# Substitutions in a minibinder against an Actinomycetota tetratricopeptide repeat protein

The binder covers a mostly helical surface, bordered by loops, in the N-terminal part of a tetratricopeptide repeat protein from Actinomycetota. It is an 83-residue minibinder with three helices. None of these designs has been made or assayed, and both the structures and the effects on binding are computed.

Target sequence, possibly a single domain of the protein: MVDPNDHVAFAELAEIVRAHAALGHEDESRPRAVADAEWALAEELAQSARAWYPLIELARLSVREDLDGAQRRLGIAVERDPSGRALAEALAMLRRAGMLDAALSLGVGHWRPREHVPEAGRELVQIAVQAGRIGEAKRHLAALEAHPDQGAVGDLRIDLDAMILSHDH

Starting binder: SYRDQLRFLIDKLKKIIKKIEAAKSSSDSEETKEKLEEIQEKLREMRKKAIKMLRSDDDIDEETVSKILSEFIKLLAMLIRVA

This is the structural model for those sequences.
């Protein structure tokens, strides 16, 4: 529980605060109270300059109602983590939310193929494919080859080539 | 129930107290060790208080659990800043 970016630890805390909020509210108000409790938890943890994952959670909770605010928080999260893991996670969240244009904008602005974990590149390629931007997907996949650890990239490259080929029609 | 929430928190507190002990043992900084010790002591006091509440026949209400959770989260935020 010392690492604010540990998904399992965060999920355990979130379960506690959500369960507490659920007990204190009626059926109709319960979903909002639960969301508010998770928001408060993430906001408290996000005060630390080391904490990028709580910012991604704040963005996830707000992306449909306040896209600009969510994008701002994701930018900060990416800046707090130079490894690119925060970028990979932020891209995944936006992709799952269907916010493909926002995801492309975030990725193009922040992705560093030589420095970031290959998973960030994988998300960006997948997002470009889902947006129907096959040429862009091919360019991002080619950029992923700049990563110094080609062993880690090799398996991803095979899967991403197949993904692009299946949608390049 | 609120009693179930206290039981869950007591178990989480036990785990965090053990993690802080390991972090103190591996730290090279006396300042960091002192800060970790202070937070650990507060967590031990919180756990002891929660156990005492469970042993009591008194009802455990929303306000009681809310206060303990708020303090717990603030102590976690302090831990994050120390590391």
């Amino acid at each position: 529980m010392v690492d604010p970016n540990d998904h399992v630890a965060f999920a355990e805390l979130a379960e506690i605060v959500r369960a507490h909020a659920a007990l204190g509210h009626e059926d109709e108000s319960r979903p909002r109270a639960v969301a508010d409790a998770e928001w408060a938890l993430a906001e408290e943890l996000a005060q630390s300059a080391r904490a990028w994952y709580p910012l991604i959670e704040l963005a996830r909770l707000s992306v449909r109602e306040d896209l600009d605010g969510a994008q701002r928080r994701l930018g900060i999260a990416v800046e707090r983590d130079p490894s690119g893991r925060a970028l990979a996670e932020a891209l995944a969240m936006l992709r799952r939310a269907g916010m493909l244009d926002a995801a492309l904008s975030l990725g193009v602005g922040h992705w560093r193929p030589r420095e970031h974990v290959p998973e960030a590149g994988r998300e960006l390629v997948q997002i470009a494919v889902q947006a129907g931007r096959i040429g862009e997907a091919k360019r991002h996949l080619a950029a992923l080859e700049a990563h110094p650890d080609q062993g880690a990239v090799g398996d991803l490259r095979i899967d991403l080539d197949a993904m692009i080929l299946s949608h390049d029609h | 129930s609120y009693r179930d929430q206290l039981r869950f928190l007591i178990d989480k507190l036990k785990k965090i107290i053990k993690k802080i002990e390991a972090a103190k043992s591996s730290s090279d900084s006396e300042e960091t060790k002192e800060k970790l010790e202070e937070i650990q002591e507060k967590l031990r006091e919180m756990r002891k208080k929660a156990i005492k509440m469970l042993r009591s026949d008194d009802d455990i209400d929303e306000e009681t659990v809310s206060k303990i959770l708020s303090e717990f989260i603030k102590l976690l935020a302090m831990l994050i800043r120390v590391a």

In the starting model, the target's His20 is surrounded by Tyr2 and Gln5 from binder helix 1 and by Glu62, Val65, Ser66 and Leu69 from helix 3. The binder's Phe8, Leu69, Phe72 and Leu76 cover a hydrophobic patch formed by the target's Leu13 and Ile16. Binder Lys12 pairs with target Glu12, while binder Ile73 rests on target Leu41 and Glu44. Near the end of helix 3, Ile80 reaches the target's loops.

Each mutant is made from, and compared with, the current lead, the best design up to that point. The starting binder is the first lead.

## K12H

K12H, in helix 1, leaves predicted binding about the same. The lysine forms a salt bridge with the target's Glu12, whereas histidine hydrogen-bonds to that glutamate and lies against both it and target Ile16. The added packing may offset the lost charge pair. Lys12 stays.

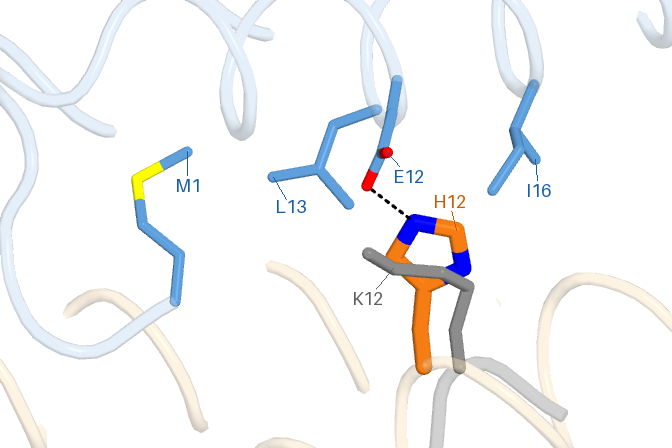
K12H beside target Glu12, Leu13 and Ile16, with the old side chain in gray, the new one in orange and the target's residues in blue. Throughout, dashed lines are the polar contacts of just the one model drawn; the text counts only contacts that most of the models share.

## V65Q

The V65Q mutant is predicted to bind more weakly. Val65, in helix 3, sits against the target's His20. The glutamine mutant cannot be placed reliably on the target, so its contacts are unknown, but a longer, polar side chain may fit poorly where a compact hydrophobic one meets the ring. Valine is retained.

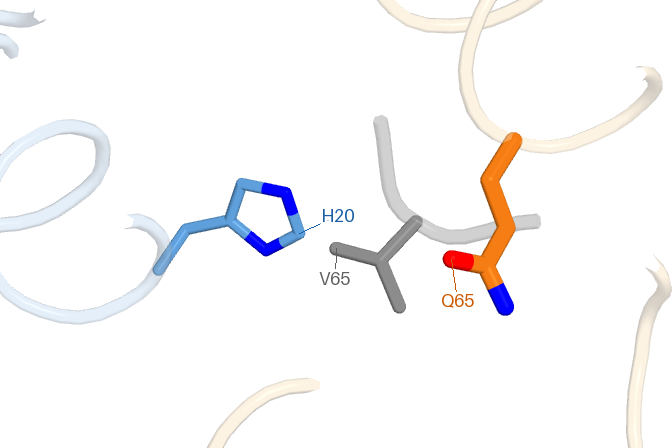
V65Q near target His20, with the mutant superimposed on the earlier design's pose.

## E63K

E63K has essentially no predicted effect. Neither glutamate nor lysine makes lasting contact with the target from this helix 3 position, which probably explains why a charge reversal matters so little. The current lead is unchanged.

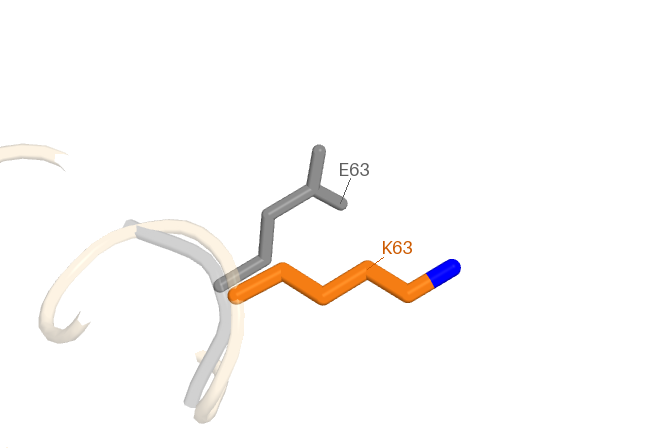
E63K, with no target residue near enough to be drawn.

## I80Y

With I80Y, predicted binding is stronger. Isoleucine touches the target's Pro4 and makes a backbone hydrogen bond with Arg50. Tyrosine keeps both, extends across target Val2, Asp3 and Leu45, and adds a backbone hydrogen bond with Ser48. The larger aromatic side chain appears to fill space between the target's loops that isoleucine leaves open. This mutant becomes the current lead.

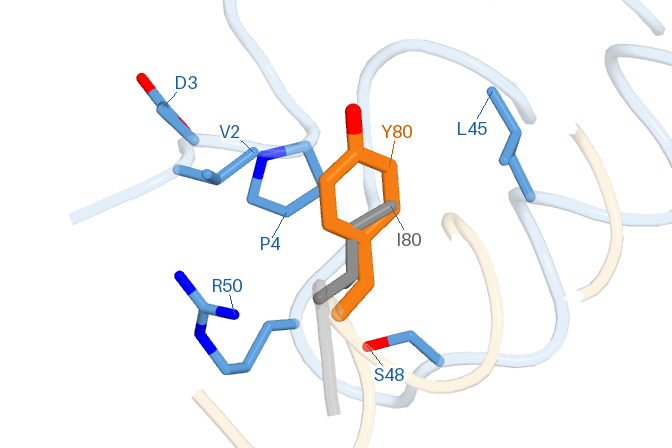
I80Y among target Val2, Asp3, Pro4, Leu45, Ser48 and Arg50.

## F72W/Y80H

The double mutant F72W/Y80H ranks level with the current lead. In helix 3, Trp72 keeps the phenylalanine's contact with target Leu13 and also reaches target Ile16. His80 preserves most of the tyrosine's contacts, giving up Asp3 but hydrogen-bonding to the backbone of target Met1. Elsewhere, the binder's own Ile16 meets Met1, and its Leu76 leaves Leu13. Gains and losses may cancel, though the two effects cannot be separated. Neither substitution is kept.

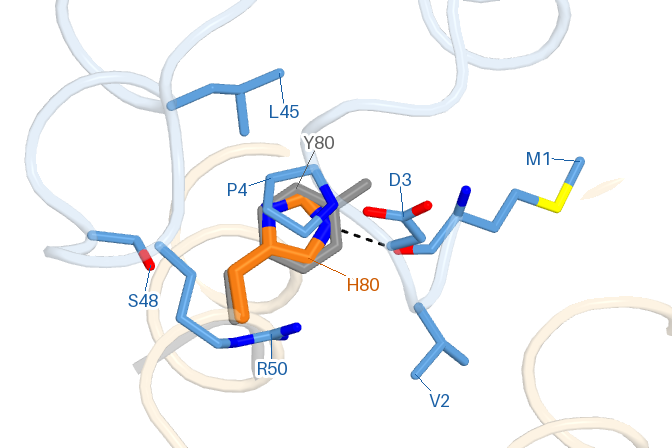
Y80H with target Met1, Val2, Asp3, Pro4, Leu45, Ser48 and Arg50.

## L79Y

The predicted effect of L79Y is negative. Leu79, late in helix 3, rests on the target's Val2, while tyrosine finds no stable partner on the target. A new hydrogen bond from binder Arg81 to target Gln47 apparently does not compensate. The rigid ring may be unable to turn toward the small valine, and leucine stays.

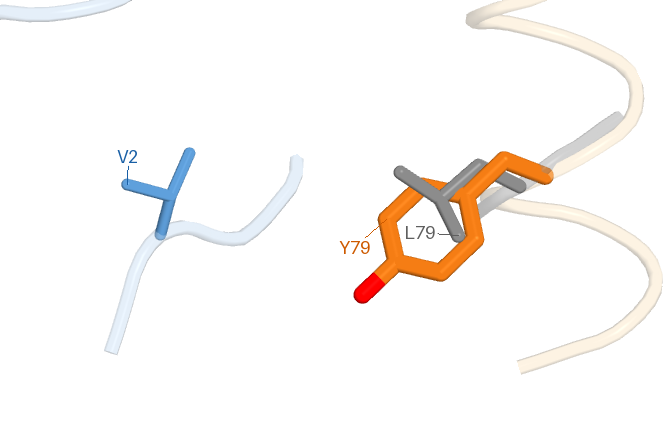
L79Y next to target Val2.

## K12R

K12R is predicted to bind about as tightly as the current lead. Arginine reproduces the lysine's salt bridge with target Glu12, suggesting that either positive side chain serves. The substitution is not adopted.

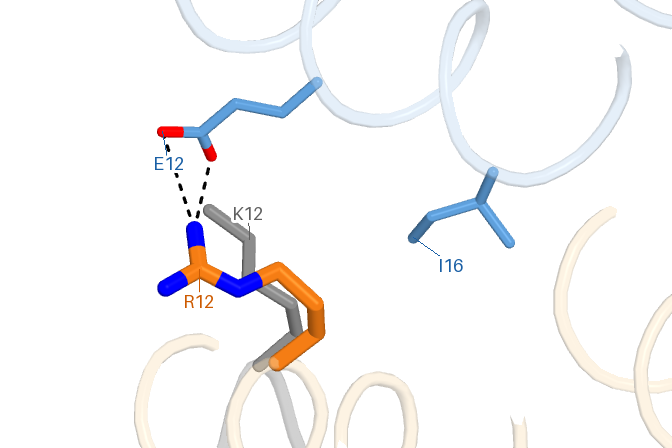
K12R with target Glu12 and Ile16.

## Y2F

Predicted binding is little changed by Y2F. At the start of helix 1, phenylalanine lies on the target's His20 and Leu23 just as tyrosine does, so the hydroxyl seems dispensable. At the other end of the interface, binder Arg81 gains a hydrogen bond to target Gln47. The lead keeps Tyr2.

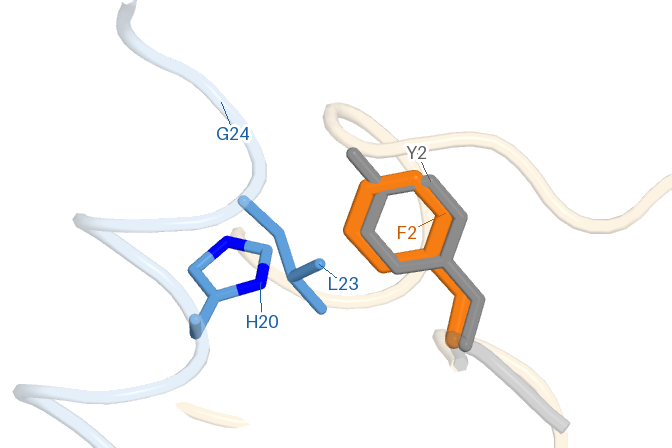
Y2F beside target His20, Leu23 and Gly24.

## Q5S

For Q5S, the predicted effect is neutral. Gln5 presses against target His20 and hydrogen-bonds to it, while the shorter serine only grazes His20 and Leu23. Binder Glu62 also loses contact with His20, but Ser66 gains a hydrogen bond to it, possibly replacing that of the glutamine. Gln5 remains.

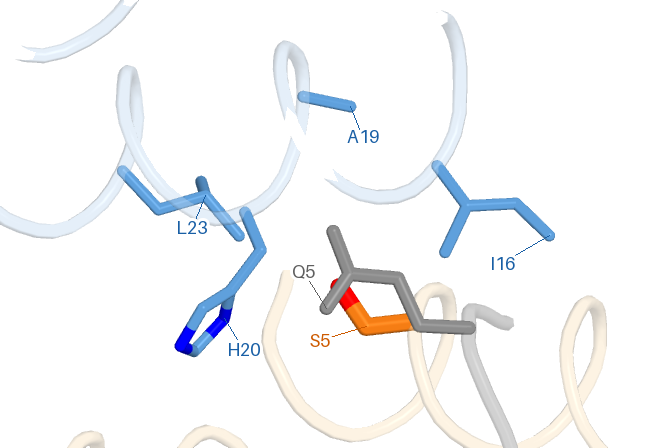
Q5S near target Ile16, Ala19, His20 and Leu23.

## R81K

The R81K mutant is predicted to bind more tightly. Near the end of helix 3, arginine touches the target's Ser48. Lysine keeps that contact, and both lies along and hydrogen-bonds to target Gln47. Because the charge is unchanged, the gain probably reflects a better fit of the slimmer side chain. R81K joins I80Y in the current lead.

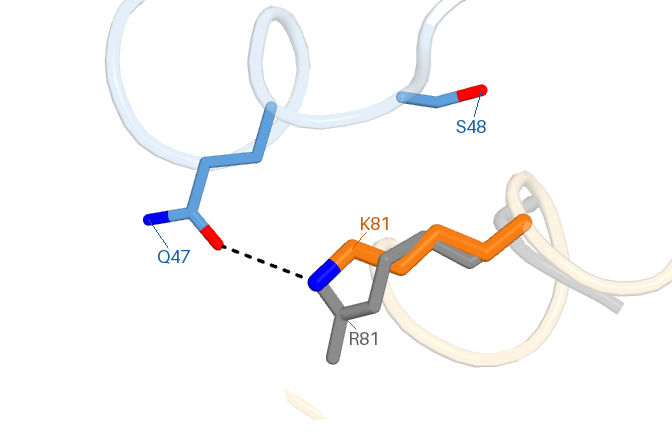
R81K with target Gln47 and Ser48.

## Q5R/A83Y

Predicted binding is far weaker for Q5R/A83Y. In the current lead, Gln5 contacts and hydrogen-bonds to target His20, and the C-terminal Ala83 touches target Met1. The mutant yields no dependable model of the complex. Either larger side chain could crowd its site, but neither can be singled out, and both are discarded.

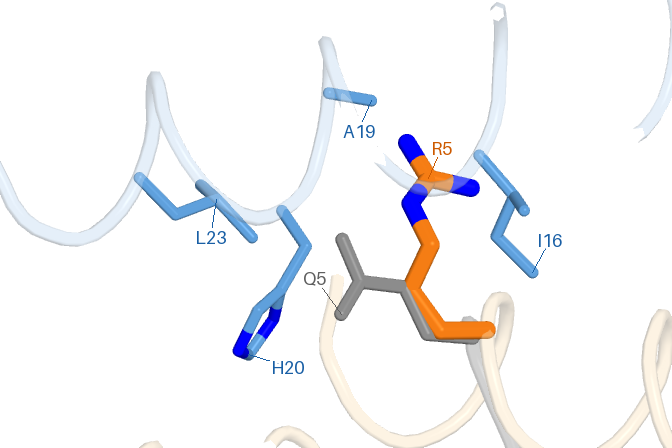
Q5R with target Ile16, Ala19, His20 and Leu23.

## L79M

L79M ranks higher than the current lead. Methionine rests on target Val2 as leucine does, while binder Tyr80 picks up contact with target Asp3 and binder Ala83 parts from Met1. These small changes do not clearly explain the gain. A flexible, unbranched chain may settle against the valine more easily than leucine or tyrosine. Met79 is carried forward.

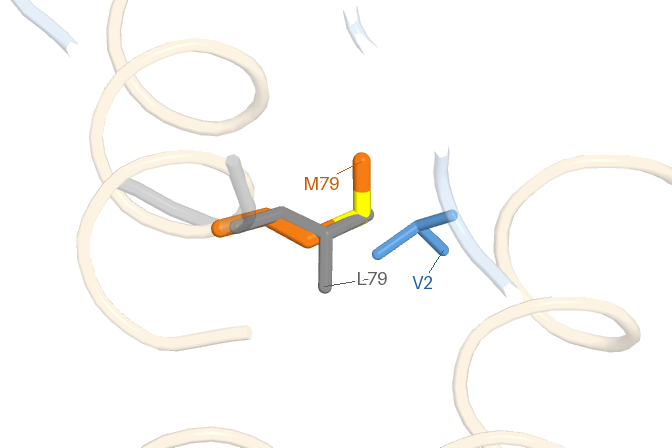
L79M next to target Val2.

## I16F

I16F, in binder helix 1, makes no appreciable difference to predicted binding. The isoleucine has no persistent target contact, whereas phenylalanine reaches the target's Ile16 and the binder shifts. Binder Phe8 now meets target Glu15 and Ala19, and Lys12 forms a salt bridge with Glu15, but binder Tyr2 and Gln5 lose their hold on His20. The shift seems to trade one set of contacts for another, and the substitution is dropped.

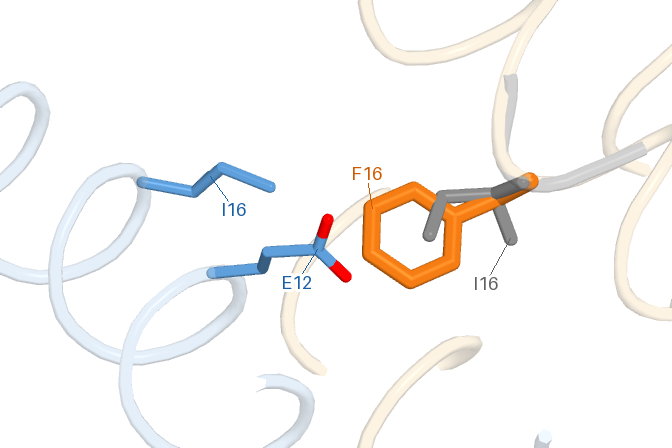
I16F near target Glu12 and Ile16, with the old binder superimposed on the new pose.

## Y80F

The Y80F mutant ranks lower. Phenylalanine touches the same target residues as tyrosine and keeps the backbone hydrogen bonds with Ser48 and Arg50, so the contacts do not account for the loss. The hydroxyl, the only chemical difference, may suit the partly polar surroundings of these loops. Tyr80 is retained.

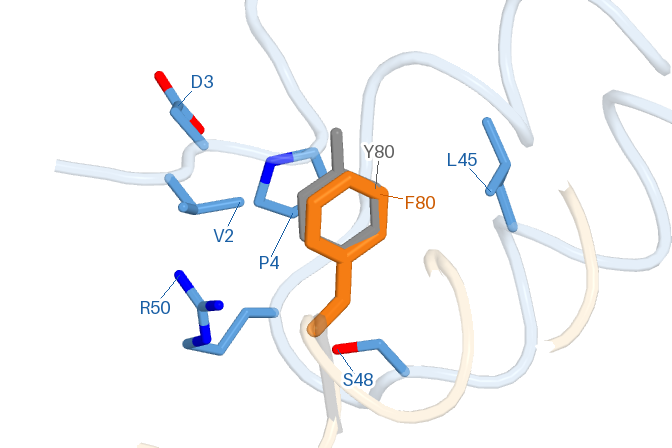
Y80F among target Val2, Asp3, Pro4, Leu45, Ser48 and Arg50.

## Y2N/Q5S

Y2N/Q5S is predicted to bind more weakly. Asn2 loses the ring's contacts with target His20 and Leu23. Ser5 merely brushes Leu23, without the glutamine's hydrogen bonds to His20 and the Ala19 backbone. The binder shifts, bringing its Phe8 and Lys12 to target Glu15 and Lys12 to target Ile16, while its Glu62 and Val65 leave His20 and Leu69 leaves Ile16. Since Q5S alone is neutral in an earlier lead, the likely cause is losing the ring, by itself or together with the glutamine. The current lead stands.

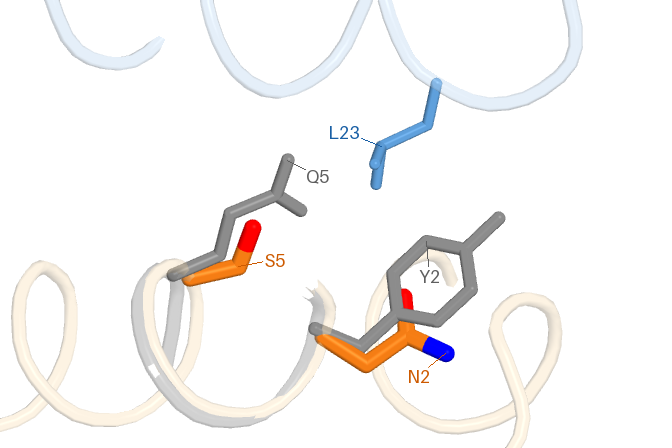
Y2N/Q5S near target Leu23, with the old binder superimposed on the new pose.

## L36Y/E62F

The predicted effect of L36Y/E62F is positive. In helix 2, Tyr36 reaches target Val2, where leucine makes no sustained contact. In helix 3, Phe62 covers target His20, as glutamate does, and extends to Gly24. Binder Ser66 also gains hydrogen bonds to His20, including a backbone one. A flat ring plausibly suits the surface left open by a glycine, although this mutant does not show which substitution matters more. Both enter the current lead.

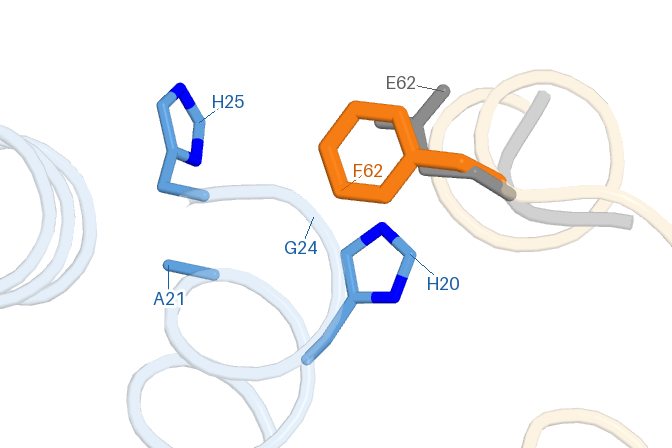
E62F beside target His20, Ala21, Gly24 and His25.

## L9I

L9I ranks about the same as the current lead. Neither side chain consistently touches the target from this helix 1 position. Binder Phe72 loses its contact with target Leu13, at no evident predicted cost. Leu9 stays.

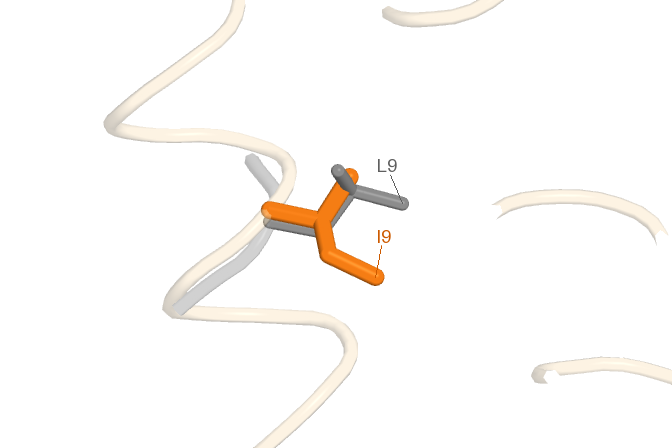
L9I, with no target residue within drawing range.

## F62L

With F62L, predicted binding is weaker. Leucine still touches target His20 but falls short of Gly24, and binder Ser66 loses its backbone hydrogen bond to His20. Added packing of binder Lys12 against target Glu12 does not make up the difference. Because Tyr36 is present in both designs, the comparison suggests that the ring at position 62 contributes something that a smaller hydrophobic group cannot. Phe62 is kept.

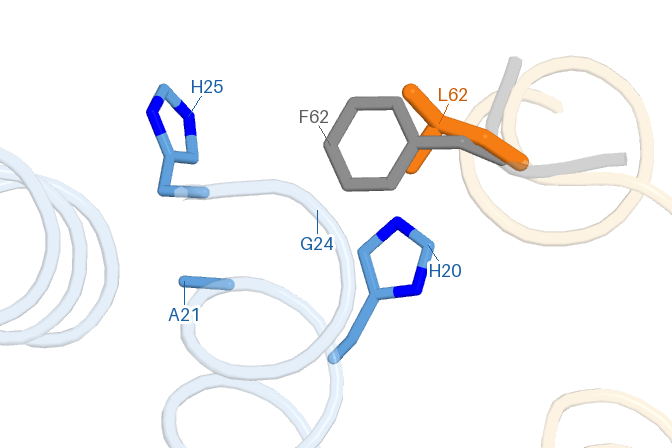
F62L beside target His20, Ala21, Gly24 and His25.

## L36Y/E62F/L79M/I80Y/R81K

The best design overall carries L36Y/E62F/L79M/I80Y/R81K. It is predicted to bind far more tightly than the starting binder, and its interface is modelled with confidence.

Final binder: SYRDQLRFLIDKLKKIIKKIEAAKSSSDSEETKEKYEEIQEKLREMRKKAIKMLRSDDDIDFETVSKILSEFIKLLAMMYKVA

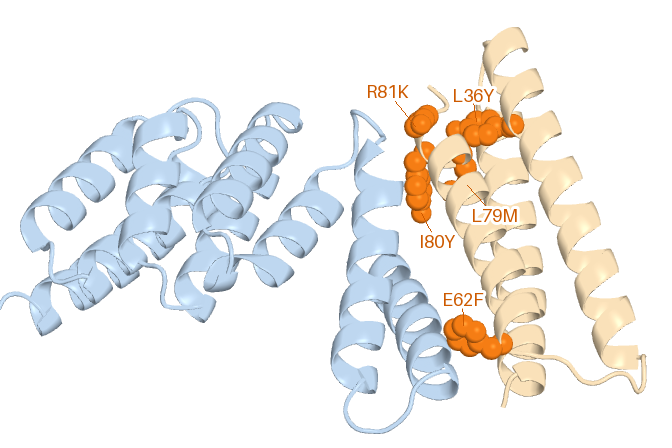
The final complex, with the target in pale blue, the binder in pale orange and the side chains that differ from the start as orange spheres.

## What the target wants from a binder

Around the target's His20, the predictions favor an enclosure of rings and compact side chains. Phenylalanine at binder position 62 spans His20 and Gly24, and either tyrosine or phenylalanine at position 2 covers His20 and Leu23. Binder Val65 and Leu69 complete the packing, with Gln5 and Ser66 supplying hydrogen bonds.

In the middle of the interface, binder Phe72, Ile73 and Leu76 provide hydrophobic cover for target Leu13 and Leu41, though these mutants say little about their individual worth. Position 12 accepts lysine, arginine or histidine opposite target Glu12.

At the target's loops, the models prefer tyrosine at binder position 80 to isoleucine or phenylalanine, methionine at 79 against target Val2, and lysine at 81 against target Gln47 and Ser48. Binder Tyr36 also meets Val2, but its separate contribution is unknown.

The predictions argue against glutamine at 65, tyrosine at 79, leucine in place of phenylalanine at 62, the paired shortening in Y2N/Q5S and, most strongly, the paired enlargement in Q5R/A83Y. Overall, they favor a binder that keeps His20 enclosed at one end of helix 3 and fits closely against the target's loops at the other.